# Mutating an antibody Fv against an MmcQ/YjbR family protein

A tyrosine on a β-strand is the landmark of this site, which also takes in nearby helices and loops. It belongs to the target, an MmcQ/YjbR family DNA-binding protein from the Terrabacteria group. Every structure and outcome here is computed, and none is measured.

Target sequence: MTTDEILNYCLSKTGAYIEFPFGDMPICVKVEKRLFAQMYPSKDDYKITLNCDMATGEIYRNLYPNIVVRGYHCPPIQQPYFNTVYLDGVIPDVELQKMIDHSYSTVVRKLPRKTQKELLEVPTK

Starting Fv: VH: QVQLVQSGAEVKKPGSSVKVSCKASGGPLRYQIIHWVRQAPGQGLEWMGGIIPLLDRIDYNQRFKGRVTITADESTSTAYMELSSLRSEDTAVYYCARASRLSVRYDPFAYWGQGTLVTVSS VL: DIVMTQTPLSLSVTPGQPASISCRSSQSLLDSDGNSYLHWYLQKPGQSPQLLIYFASNLKSGVPDRFSGSGSGTDFTLKISRVEAEDVGVYYCMQTLELPLTFGQGTKLEIK

In silico complex, binder last:
């Protein structure tokens, strides 16, 4: 997937947005003020950082060694709950979309129950 | 700092065209959404259209049916609105505006340009 | 098109007194995300419009807290608890739920 395709997919999630003015890299995609995707679009640093639960995150890291790694831009206690996906590797588009979906759901599950129902019950189209 | 700086006032004849520019600061235009709103003298606000370069999306108010062309030049961080087949009732102040966020639904316009007066007279 | 109707169209207020402006939409502005897509702007004389309130009740940063917004669905109200001289101008409601985006006709606020 290209940078634009990845960002468009992220923005298709209910309530997803990019805040402006756009700050320093990465490009941050949010829902209810919580980050669920951090896109690094540079050819010298082409990757995306996503949230995960601990078990699912480990499964993806084992399936895609050296392509999906623990997040490292956060405190060590939090690193198991983030995956960085190197986008210059061979990750199928469907698998990247699943990781984005998981990240969105993981972040939404931390919201108040009323908000969760509103976001998860609404079709993105 | 977010700023929208528009081109200067123009005087045009009926039947001609005008192209108003809007230079956006505070980030790449690709990730922004630029709207165009006009206000005839002593009248209210009328939305003309908007552009989202990232989504390859341009929305037009059908009231202007093919007279309005909205474009963006990412290399100069400049959006444009061109209104063709000008009439005297097109005399108005034309604003560009944008939201504080990019999303698939439209947010309110948090930032406005200074306005460009277009006068259509013979 | 969603029609936005403001009342009154003109309002003259003694300084320090409250003011209230109504906006009614021809159909519900409430989205499934729980927000009403209704916003309020002030256009001071000779200036561009400025955002005051977004999603019916959220005050934009830097706007004095004497401004408040309320309502959901089709009926919305902007209130000024104590009108000041700097509040003079034209107030517009706007909906962003459906295309085309539409504004109310405006309410002119004057000081008596």
């Amino acid at each position: 997937m290209t940078t634009d395709e990845i960002l468009n997919y992220c923005l298709s999630k209910t309530g997803a947005y990019i805040e402006f003015p756009f700050g320093d890299m990465p490009i941050c995609v949010k829902v209810e003020k919580r980050l669920f995707a951090q896109m690094y679009p540079s050819k010298d640093d082409y990757k995306i950082t996503l949230n995960c639960d601990m078990a699912t995150g480990e499964i993806y890291r084992n399936l895609y060694p050296n392509i999906v790694v623990r997040g490292y831009h956060c405190p060590p206690i939090q690193q198991p709950y983030f995956n960085t996906v190197y986008l210059d590797g061979v990750i199928p588009d469907v698998e990247l979309q699943k990781m984005i979906d998981h990240s969105y759901s993981t972040v939404v599950r931390k919201l108040p129950r009323k908000t969760q129902k509103e976001l998860l019950e609404v079709p993105t189209k | 700092q977010v700023q929208l700086v528009q081109s200067g006032a123009e005087v045009k004849k009926p039947g001609s065209s005008v192209k108003v520019s809007c230079k956006a600061s505070g980030g790449p235009l690709r990730y922004q959404i630029i709207h165009w709103v006009r206000q005839a003298p002593g009248q209210g606000l009328e939305w003309m259209g908007g552009i989202i370069p990232l989504l390859d999306r341009i929305d037009y108010n059908q009231r202007f049916k093919g007279r309005v062309t909205i474009t963006a030049d990412e290399s100069t961080s400049t959006a444009y609105m061109e209104l063709s087949s000008l009439r005297s009732e097109d005399t108005a102040v034309y604003y560009c505006a944008r939201a504080s966020r990019l999303s698939v639904r439209y947010d309110p316009f948090a930032y406005w340009g200074q306005g460009t007066l277009v006068t259509v007279s013979s | 098109d969603i029609v936005m109707t403001q009342t009154p169209l003109s309002l003259s207020v003694t300084p320090g007194q409250p003011a209230s402006i109504s906006c009614r939409s021809s159909q519900s502005l409430l989205d499934s995300d729980g927000n009403s897509y209704l916003h309020w702007y002030l256009q001071k004389p000779g200036q561009s419009p400025q955002l005051l309130i977004y999603f019916a009740s959220n005050l934009k940063s830097g706007v004095p807290d004497r401004f408040s917004g309320s309502g959901s669905g089709t009926d919305f109200t902007l209130k000024i608890s104590r009108v000041e001289a700097e509040d003079v101008g034209v107030y517009y409601c706007m909906q962003t739920l459906e295309l085309p985006l539409t504004f109310g006709q405006g309410t002119k606020l004057e000081i008596k």

Numbering runs sequentially along each chain and follows no antibody scheme. In the starting model, heavy CDR-H3 lies along target Tyr17 to Phe20 and makes backbone hydrogen bonds there. CDR-H1 and CDR-H2 meet the target helix bearing Asp4, Leu7 and Asn8, while light CDR-L1 reaches target Val122.

## Step 1: heavy leucine 55 to tyrosine and heavy valine 104 to proline

Heavy Leu55, in CDR-H2, rests against target Asn8, and heavy Val104, in CDR-H3, against target Leu11. With tyrosine and proline in their places, the variant is predicted to bind far less tightly than the starting design.

No reliable binding geometry emerges. Tyrosine may crowd the helix, or proline may distort the loop, but the two effects cannot be separated.

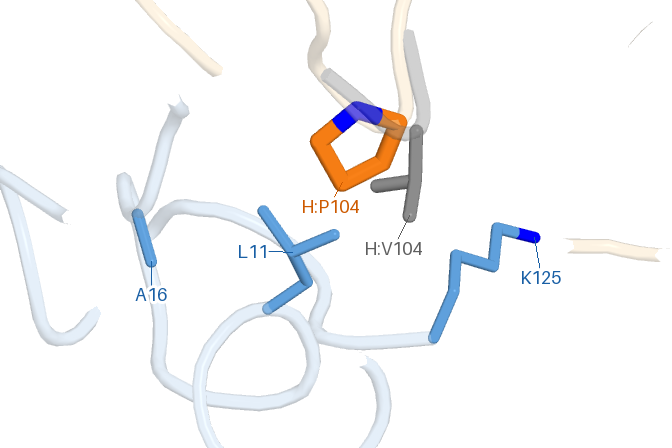
Heavy valine 104 to proline, with the old side chain gray, the new one orange, and target Leu11, Ala16 and Lys125 blue. In every panel, a dashed line is a polar contact in that particular model; the text goes by what most predictions agree on, which may be fewer bonds.

## Step 2: heavy serine 103 to methionine

Heavy Ser103, in CDR-H3, lies against target Tyr17. After the mutation to methionine, the predicted affinity is far lower.

The Fv can no longer be placed with confidence. A long side chain probably lacks room where serine fits beside the ring.

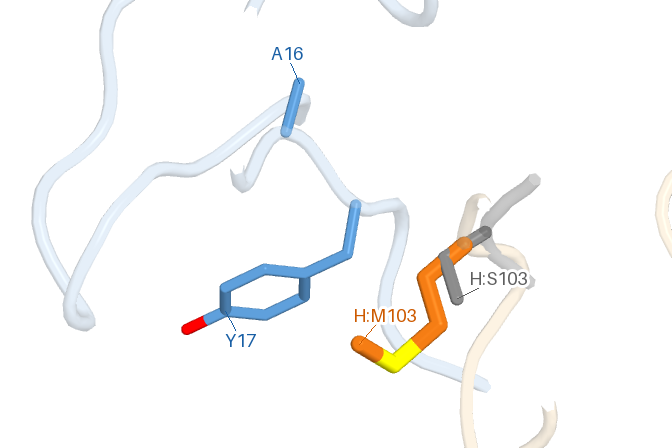
Heavy serine 103 to methionine, beside target Ala16 and Tyr17.

## Step 3: heavy valine 104 to phenylalanine and light serine 32 to isoleucine

Both mutations add hydrophobic bulk, where heavy Val104 touches target Leu11 and light Ser32 touches target Val122. There is reason to expect that they make binding much weaker.

The complex is too uncertain to show new contacts. Either site may be too tight for its larger residue.

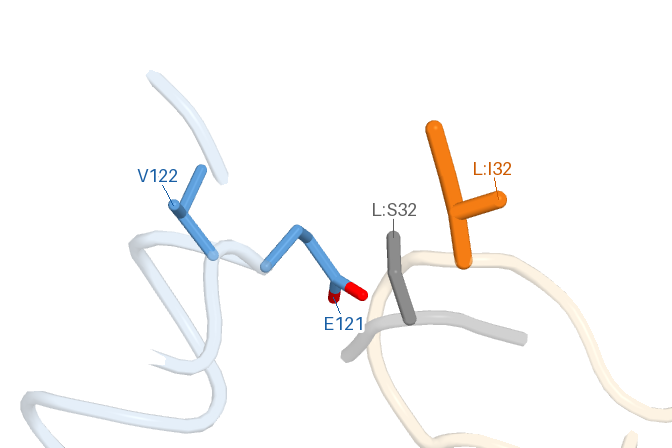
Light serine 32 to isoleucine, near target Glu121 and Val122.

## Step 4: heavy arginine 101 to alanine

Heavy Arg101, in CDR-H3, stretches across target Tyr17 and Glu19. Were the binder to take on alanine here, the expected result would be a large loss of binding.

The model settles on no dependable arrangement. Alanine presumably leaves bare the strand surface that arginine covers, and it removes a positive charge near a glutamate.

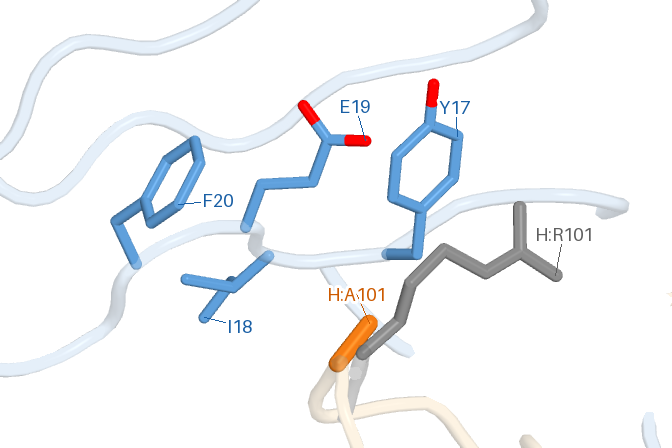
Heavy arginine 101 to alanine, with target Tyr17 through Phe20.

## Step 5: heavy leucine 55 to glutamine and heavy arginine 98 to tyrosine

Heavy Leu55 contacts target Asn8, while heavy Arg98, at the base of CDR-H3, contacts target Phe20. The variant with glutamine and tyrosine is modelled as binding far less tightly than the starting design.

Its placement is unresolved. Both replacements of heavy Leu55 have fared badly, but each comes with a second mutation, so the leucine's own importance remains open.

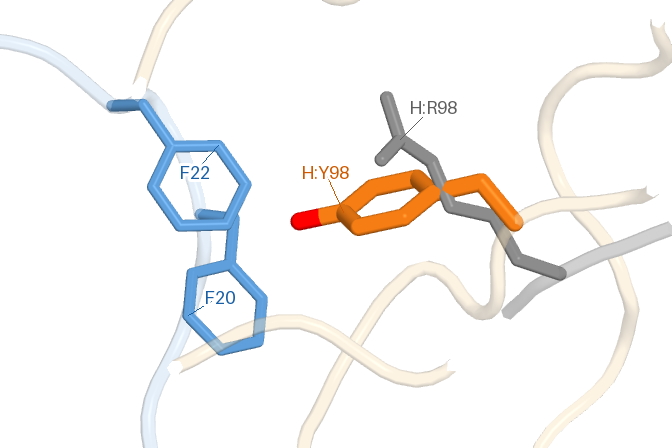
Heavy arginine 98 to tyrosine, near target Phe20 and Phe22.

## Step 6: heavy glutamine 32 to tryptophan and heavy leucine 102 to isoleucine

Heavy Gln32, in CDR-H1, touches target Phe20. Heavy Leu102 nestles against target Leu11 and Ile18, and its backbone hydrogen bonds to that of Ile18. After both mutations, the computed affinity is lower, and the starting design remains the best so far.

No trustworthy contacts can be read. Isoleucine branches closer to the backbone and may disturb the pairing, or tryptophan may be too large.

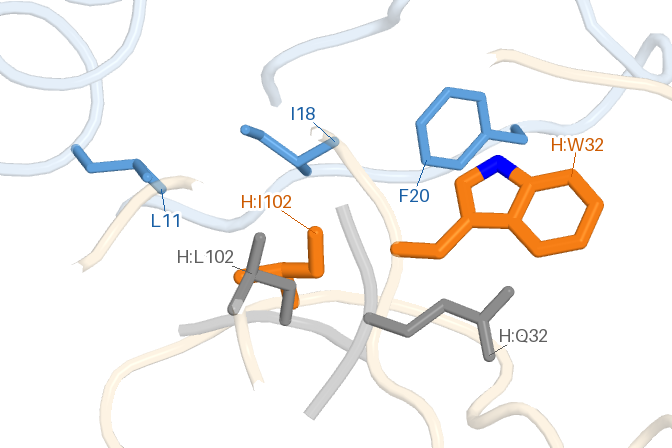
Heavy leucine 102 to isoleucine and heavy glutamine 32 to tryptophan, with target Leu11, Ile18 and Phe20.

## Step 7: light asparagine 35 to lysine

Light Asn35, in CDR-L1, has no lasting contact with the target. There is reason to expect that lysine makes binding stronger, and it is carried forward.

The lysine just grazes target Glu32, while light Ser32 loses its contact with target Val122. A longer, positive side chain plausibly gains from attraction to the glutamate, even without a settled salt bridge.

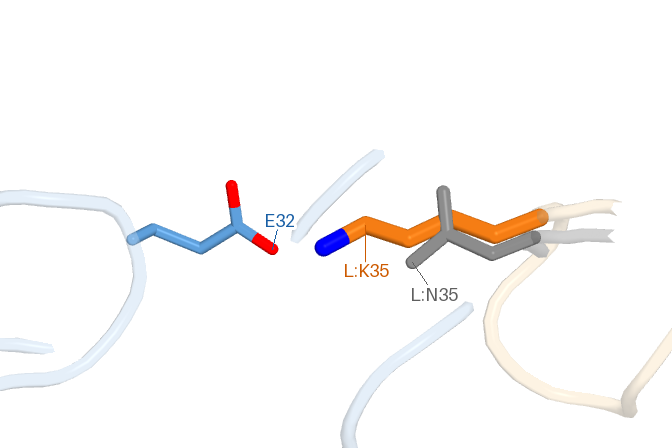
Light asparagine 35 to lysine, with target Glu32.

## Step 8: light tyrosine 37 to arginine and light leucine 99 to alanine

Neither light Tyr37, in CDR-L1, nor light Leu99, in CDR-L3, steadily touches the target. Were the binder to take on both mutations, the predicted result would be an improvement in binding. Both join the best design so far.

The new residues also stay off the target, but light Lys35 now forms a salt bridge with target Glu32, and heavy Pro28 leaves target Phe22. The benefit may be indirect, through a shift that positions the lysine, and neither mutation can be credited alone.

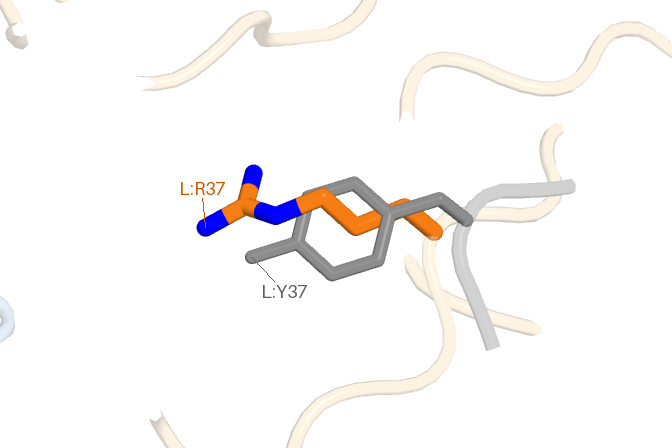
Light tyrosine 37 to arginine, with no target residue close enough to draw.

## Step 9: heavy proline 53 to leucine and heavy arginine 105 to lysine

Heavy Pro53, in CDR-H2, and heavy Arg105, in CDR-H3, have no regular partner on the target. The double variant is predicted to bind about as tightly as the best design so far, and it is not kept.

Neither new residue gains a partner. Heavy Arg101 loses touch with target Glu19, and heavy Leu102 with target Leu11, apparently at little net cost.

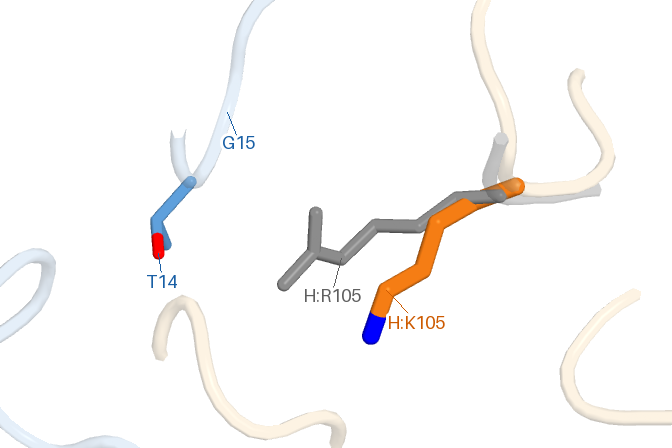
Heavy arginine 105 to lysine, near target Thr14 and Gly15.

## Step 10: heavy tyrosine 31 to valine and light lysine 35 to asparagine

Heavy Tyr31, in CDR-H1, now covers target Leu7, Phe20 and Ile27, while light Lys35 pairs with target Glu32. After these mutations, the modelled affinity is far lower.

Valine reaches only target Phe20, and the restored asparagine makes no stable contact. Step 7 suggests that losing the lysine accounts for some of the drop. Uncovering the hydrophobic patch probably adds to it.

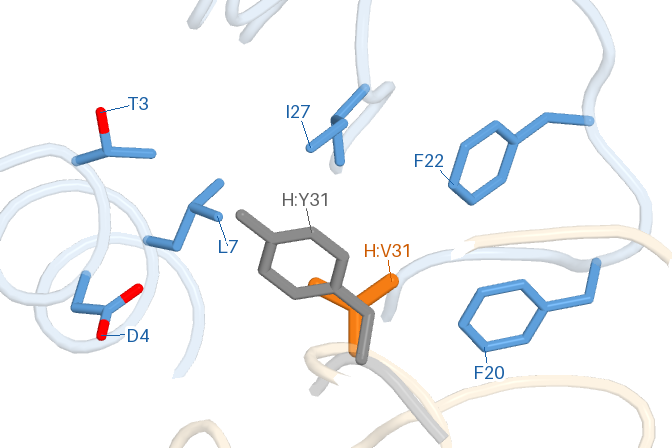
Heavy tyrosine 31 to valine, among target Leu7, Phe20, Phe22 and Ile27.

## Step 11: light lysine 60 to aspartate

This mutation reverses a charge in CDR-L2, where light Lys60 does not engage the target. Binding is expected to be neither appreciably stronger nor weaker, so the lysine stays.

Aspartate finds no partner either, suggesting that charge matters little at this distance from the interface.

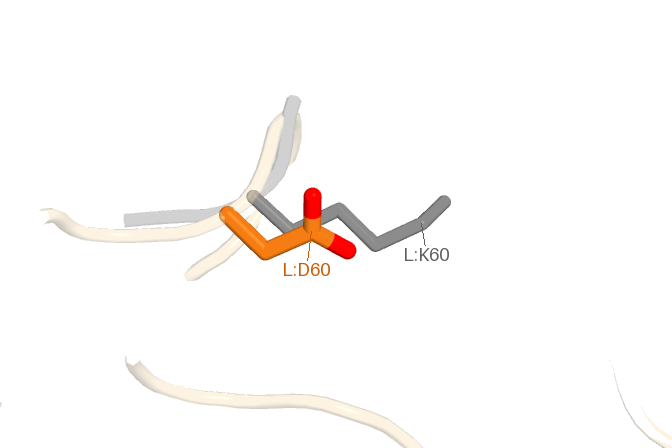
Light lysine 60 to aspartate, with no target residue within drawing range.

## Step 12: heavy leucine 102 to aspartate

Heavy Leu102 now sits among target Leu11, Ile18 and Phe20, keeping its backbone bond to Ile18. Were aspartate to replace it, the predicted result would be a severe loss of binding.

No convincing bound arrangement remains. The likely cause is the cost of drawing a charged group out of water and into a nonpolar patch.

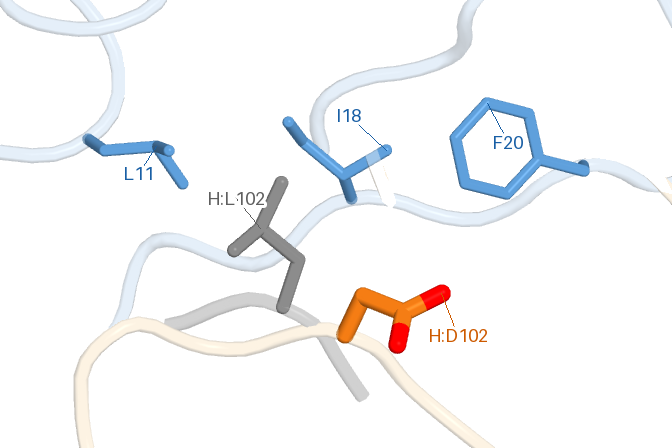
Heavy leucine 102 to aspartate, facing target Leu11, Ile18 and Phe20.

## Step 13: heavy serine 100 to isoleucine and light serine 36 to threonine

Heavy Ser100, in CDR-H3, starts out with a backbone hydrogen bond to target Phe20 but by now only brushes it. Light Ser36, in CDR-L1, has no persistent contact. The double variant is computed to bind more tightly than the best design so far, and both mutations are kept.

Neither new residue holds a target contact, so the contacts do not explain the gain. These β-branched side chains might steady their loops.

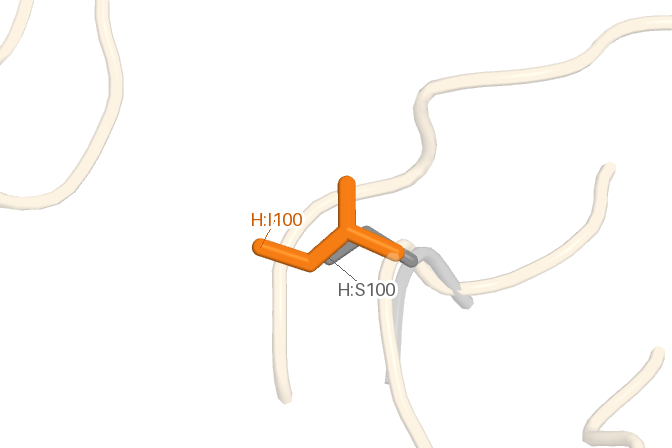
Heavy serine 100 to isoleucine, with no target residue near enough to show.

## Step 14: heavy leucine 102 to glycine and heavy serine 103 to threonine

Heavy Leu102 meets target Leu11 and Ile18, and heavy Ser103 meets target Tyr17. After the change to glycine and threonine, the predicted affinity is much lower.

The binding geometry becomes uncertain. Glycine removes the hydrophobic side chain and may loosen the backbone pairing, while threonine may crowd the tyrosine.

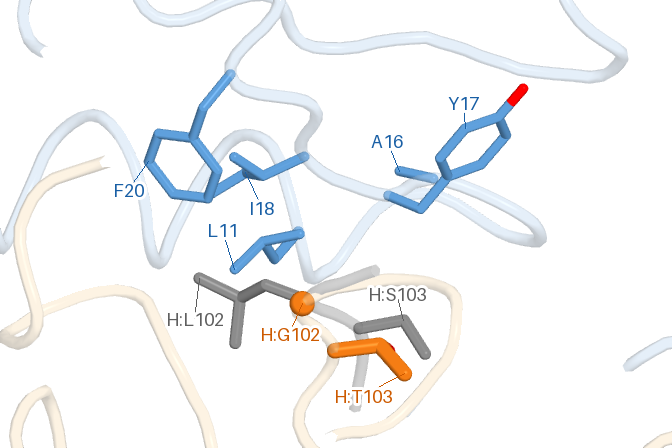
Heavy leucine 102 to glycine and heavy serine 103 to threonine, with target Leu11, Tyr17, Ile18 and Phe20.

## Step 15: heavy arginine 101 to threonine and heavy arginine 105 to valine

Heavy Arg101 leans on target Tyr17, and heavy Arg105 skims target Pro123. There is reason to expect that replacing both makes binding far weaker.

Threonine still touches target Tyr17, but valine has no steady partner, and the salt bridge from light Lys35 to target Glu32 disappears. Removing two long, positive side chains may weaken attraction to the site's acidic residues and alter how the Fv sits.

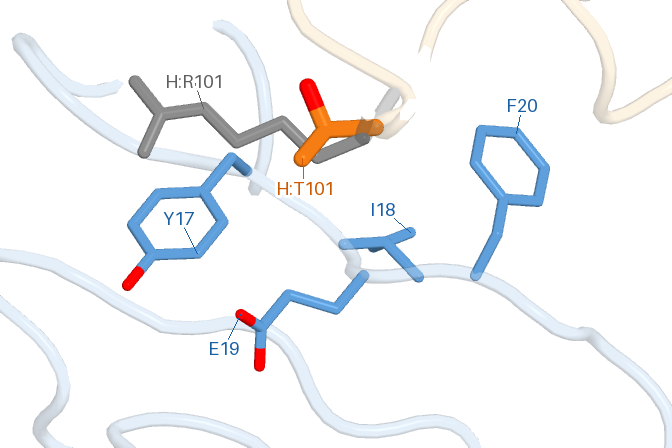
Heavy arginine 101 to threonine, beside target Tyr17 through Phe20.

## Step 16: heavy arginine 101 to histidine

Here heavy Arg101, still against target Tyr17, changes alone. Were the binder to take on histidine, the expected result would be a loss of binding, so arginine stays.

Histidine touches both target Tyr17 and Glu19, so lost contact is not the explanation. Like alanine and threonine, it lacks arginine's reach and dependable positive charge, which may be what this position needs.

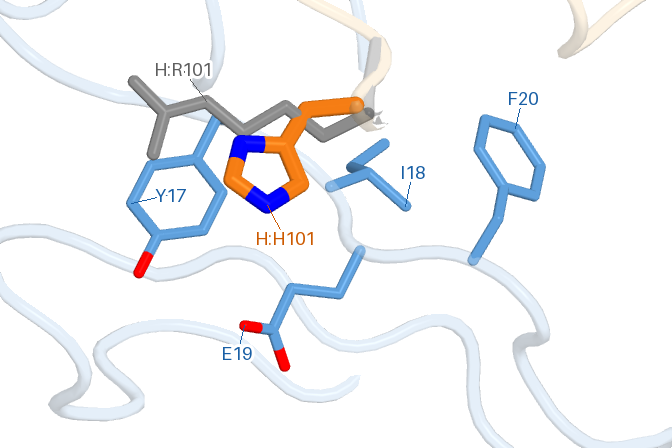
Heavy arginine 101 to histidine, alongside target Tyr17 through Phe20.

## The final design and what the target wants

The best design overall comes from step 13. Its light chain carries asparagine 35 to lysine, serine 36 to threonine, tyrosine 37 to arginine and leucine 99 to alanine, and its heavy chain carries serine 100 to isoleucine. It is predicted to bind far better than the start, with moderate confidence in the modelled interface.

Final Fv: VH: QVQLVQSGAEVKKPGSSVKVSCKASGGPLRYQIIHWVRQAPGQGLEWMGGIIPLLDRIDYNQRFKGRVTITADESTSTAYMELSSLRSEDTAVYYCARAIRLSVRYDPFAYWGQGTLVTVSS VL: DIVMTQTPLSLSVTPGQPASISCRSSQSLLDSDGKTRLHWYLQKPGQSPQLLIYFASNLKSGVPDRFSGSGSGTDFTLKISRVEAEDVGVYYCMQTLEAPLTFGQGTKLEIK

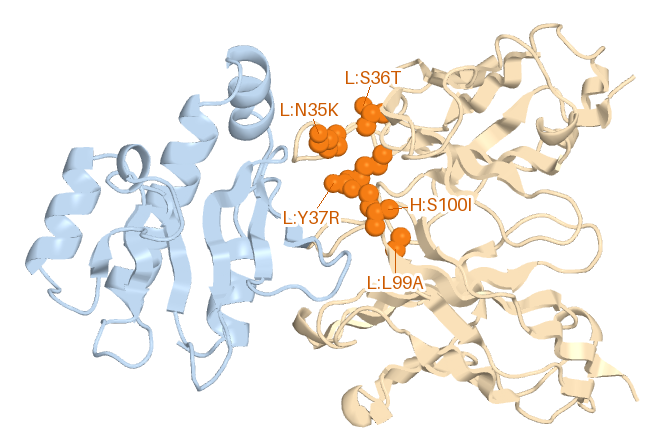
The whole final complex, with the target pale blue, the binder pale orange and the side chains that differ from the start as orange spheres.

The predictions favor keeping the center of CDR-H3. That means a long, positive residue at heavy 101 beside target Tyr17, leucine at heavy 102 against target Leu11 and Ile18 with its backbone bond intact, and a small residue at heavy 103. Less certainly, because they change only in paired mutations, they favor an aromatic ring at heavy 31 over target Leu7, Phe20 and Ile27, and aliphatic residues at heavy 55 and 104. Heavy Arg30, which forms a salt bridge with target Asp4, and heavy Leu54 also meet the helix but are untested.

On the light chain, the predictions favor lysine at 35, opposite target Glu32, while the small light Ser32 stays against target Val122 and Pro123. All the predicted gains come from positions at or beyond the rim of the interface. The changes to avoid lie in its core: a negative charge at heavy 102, bulk at heavy 103, or a shorter, uncharged residue at heavy 101.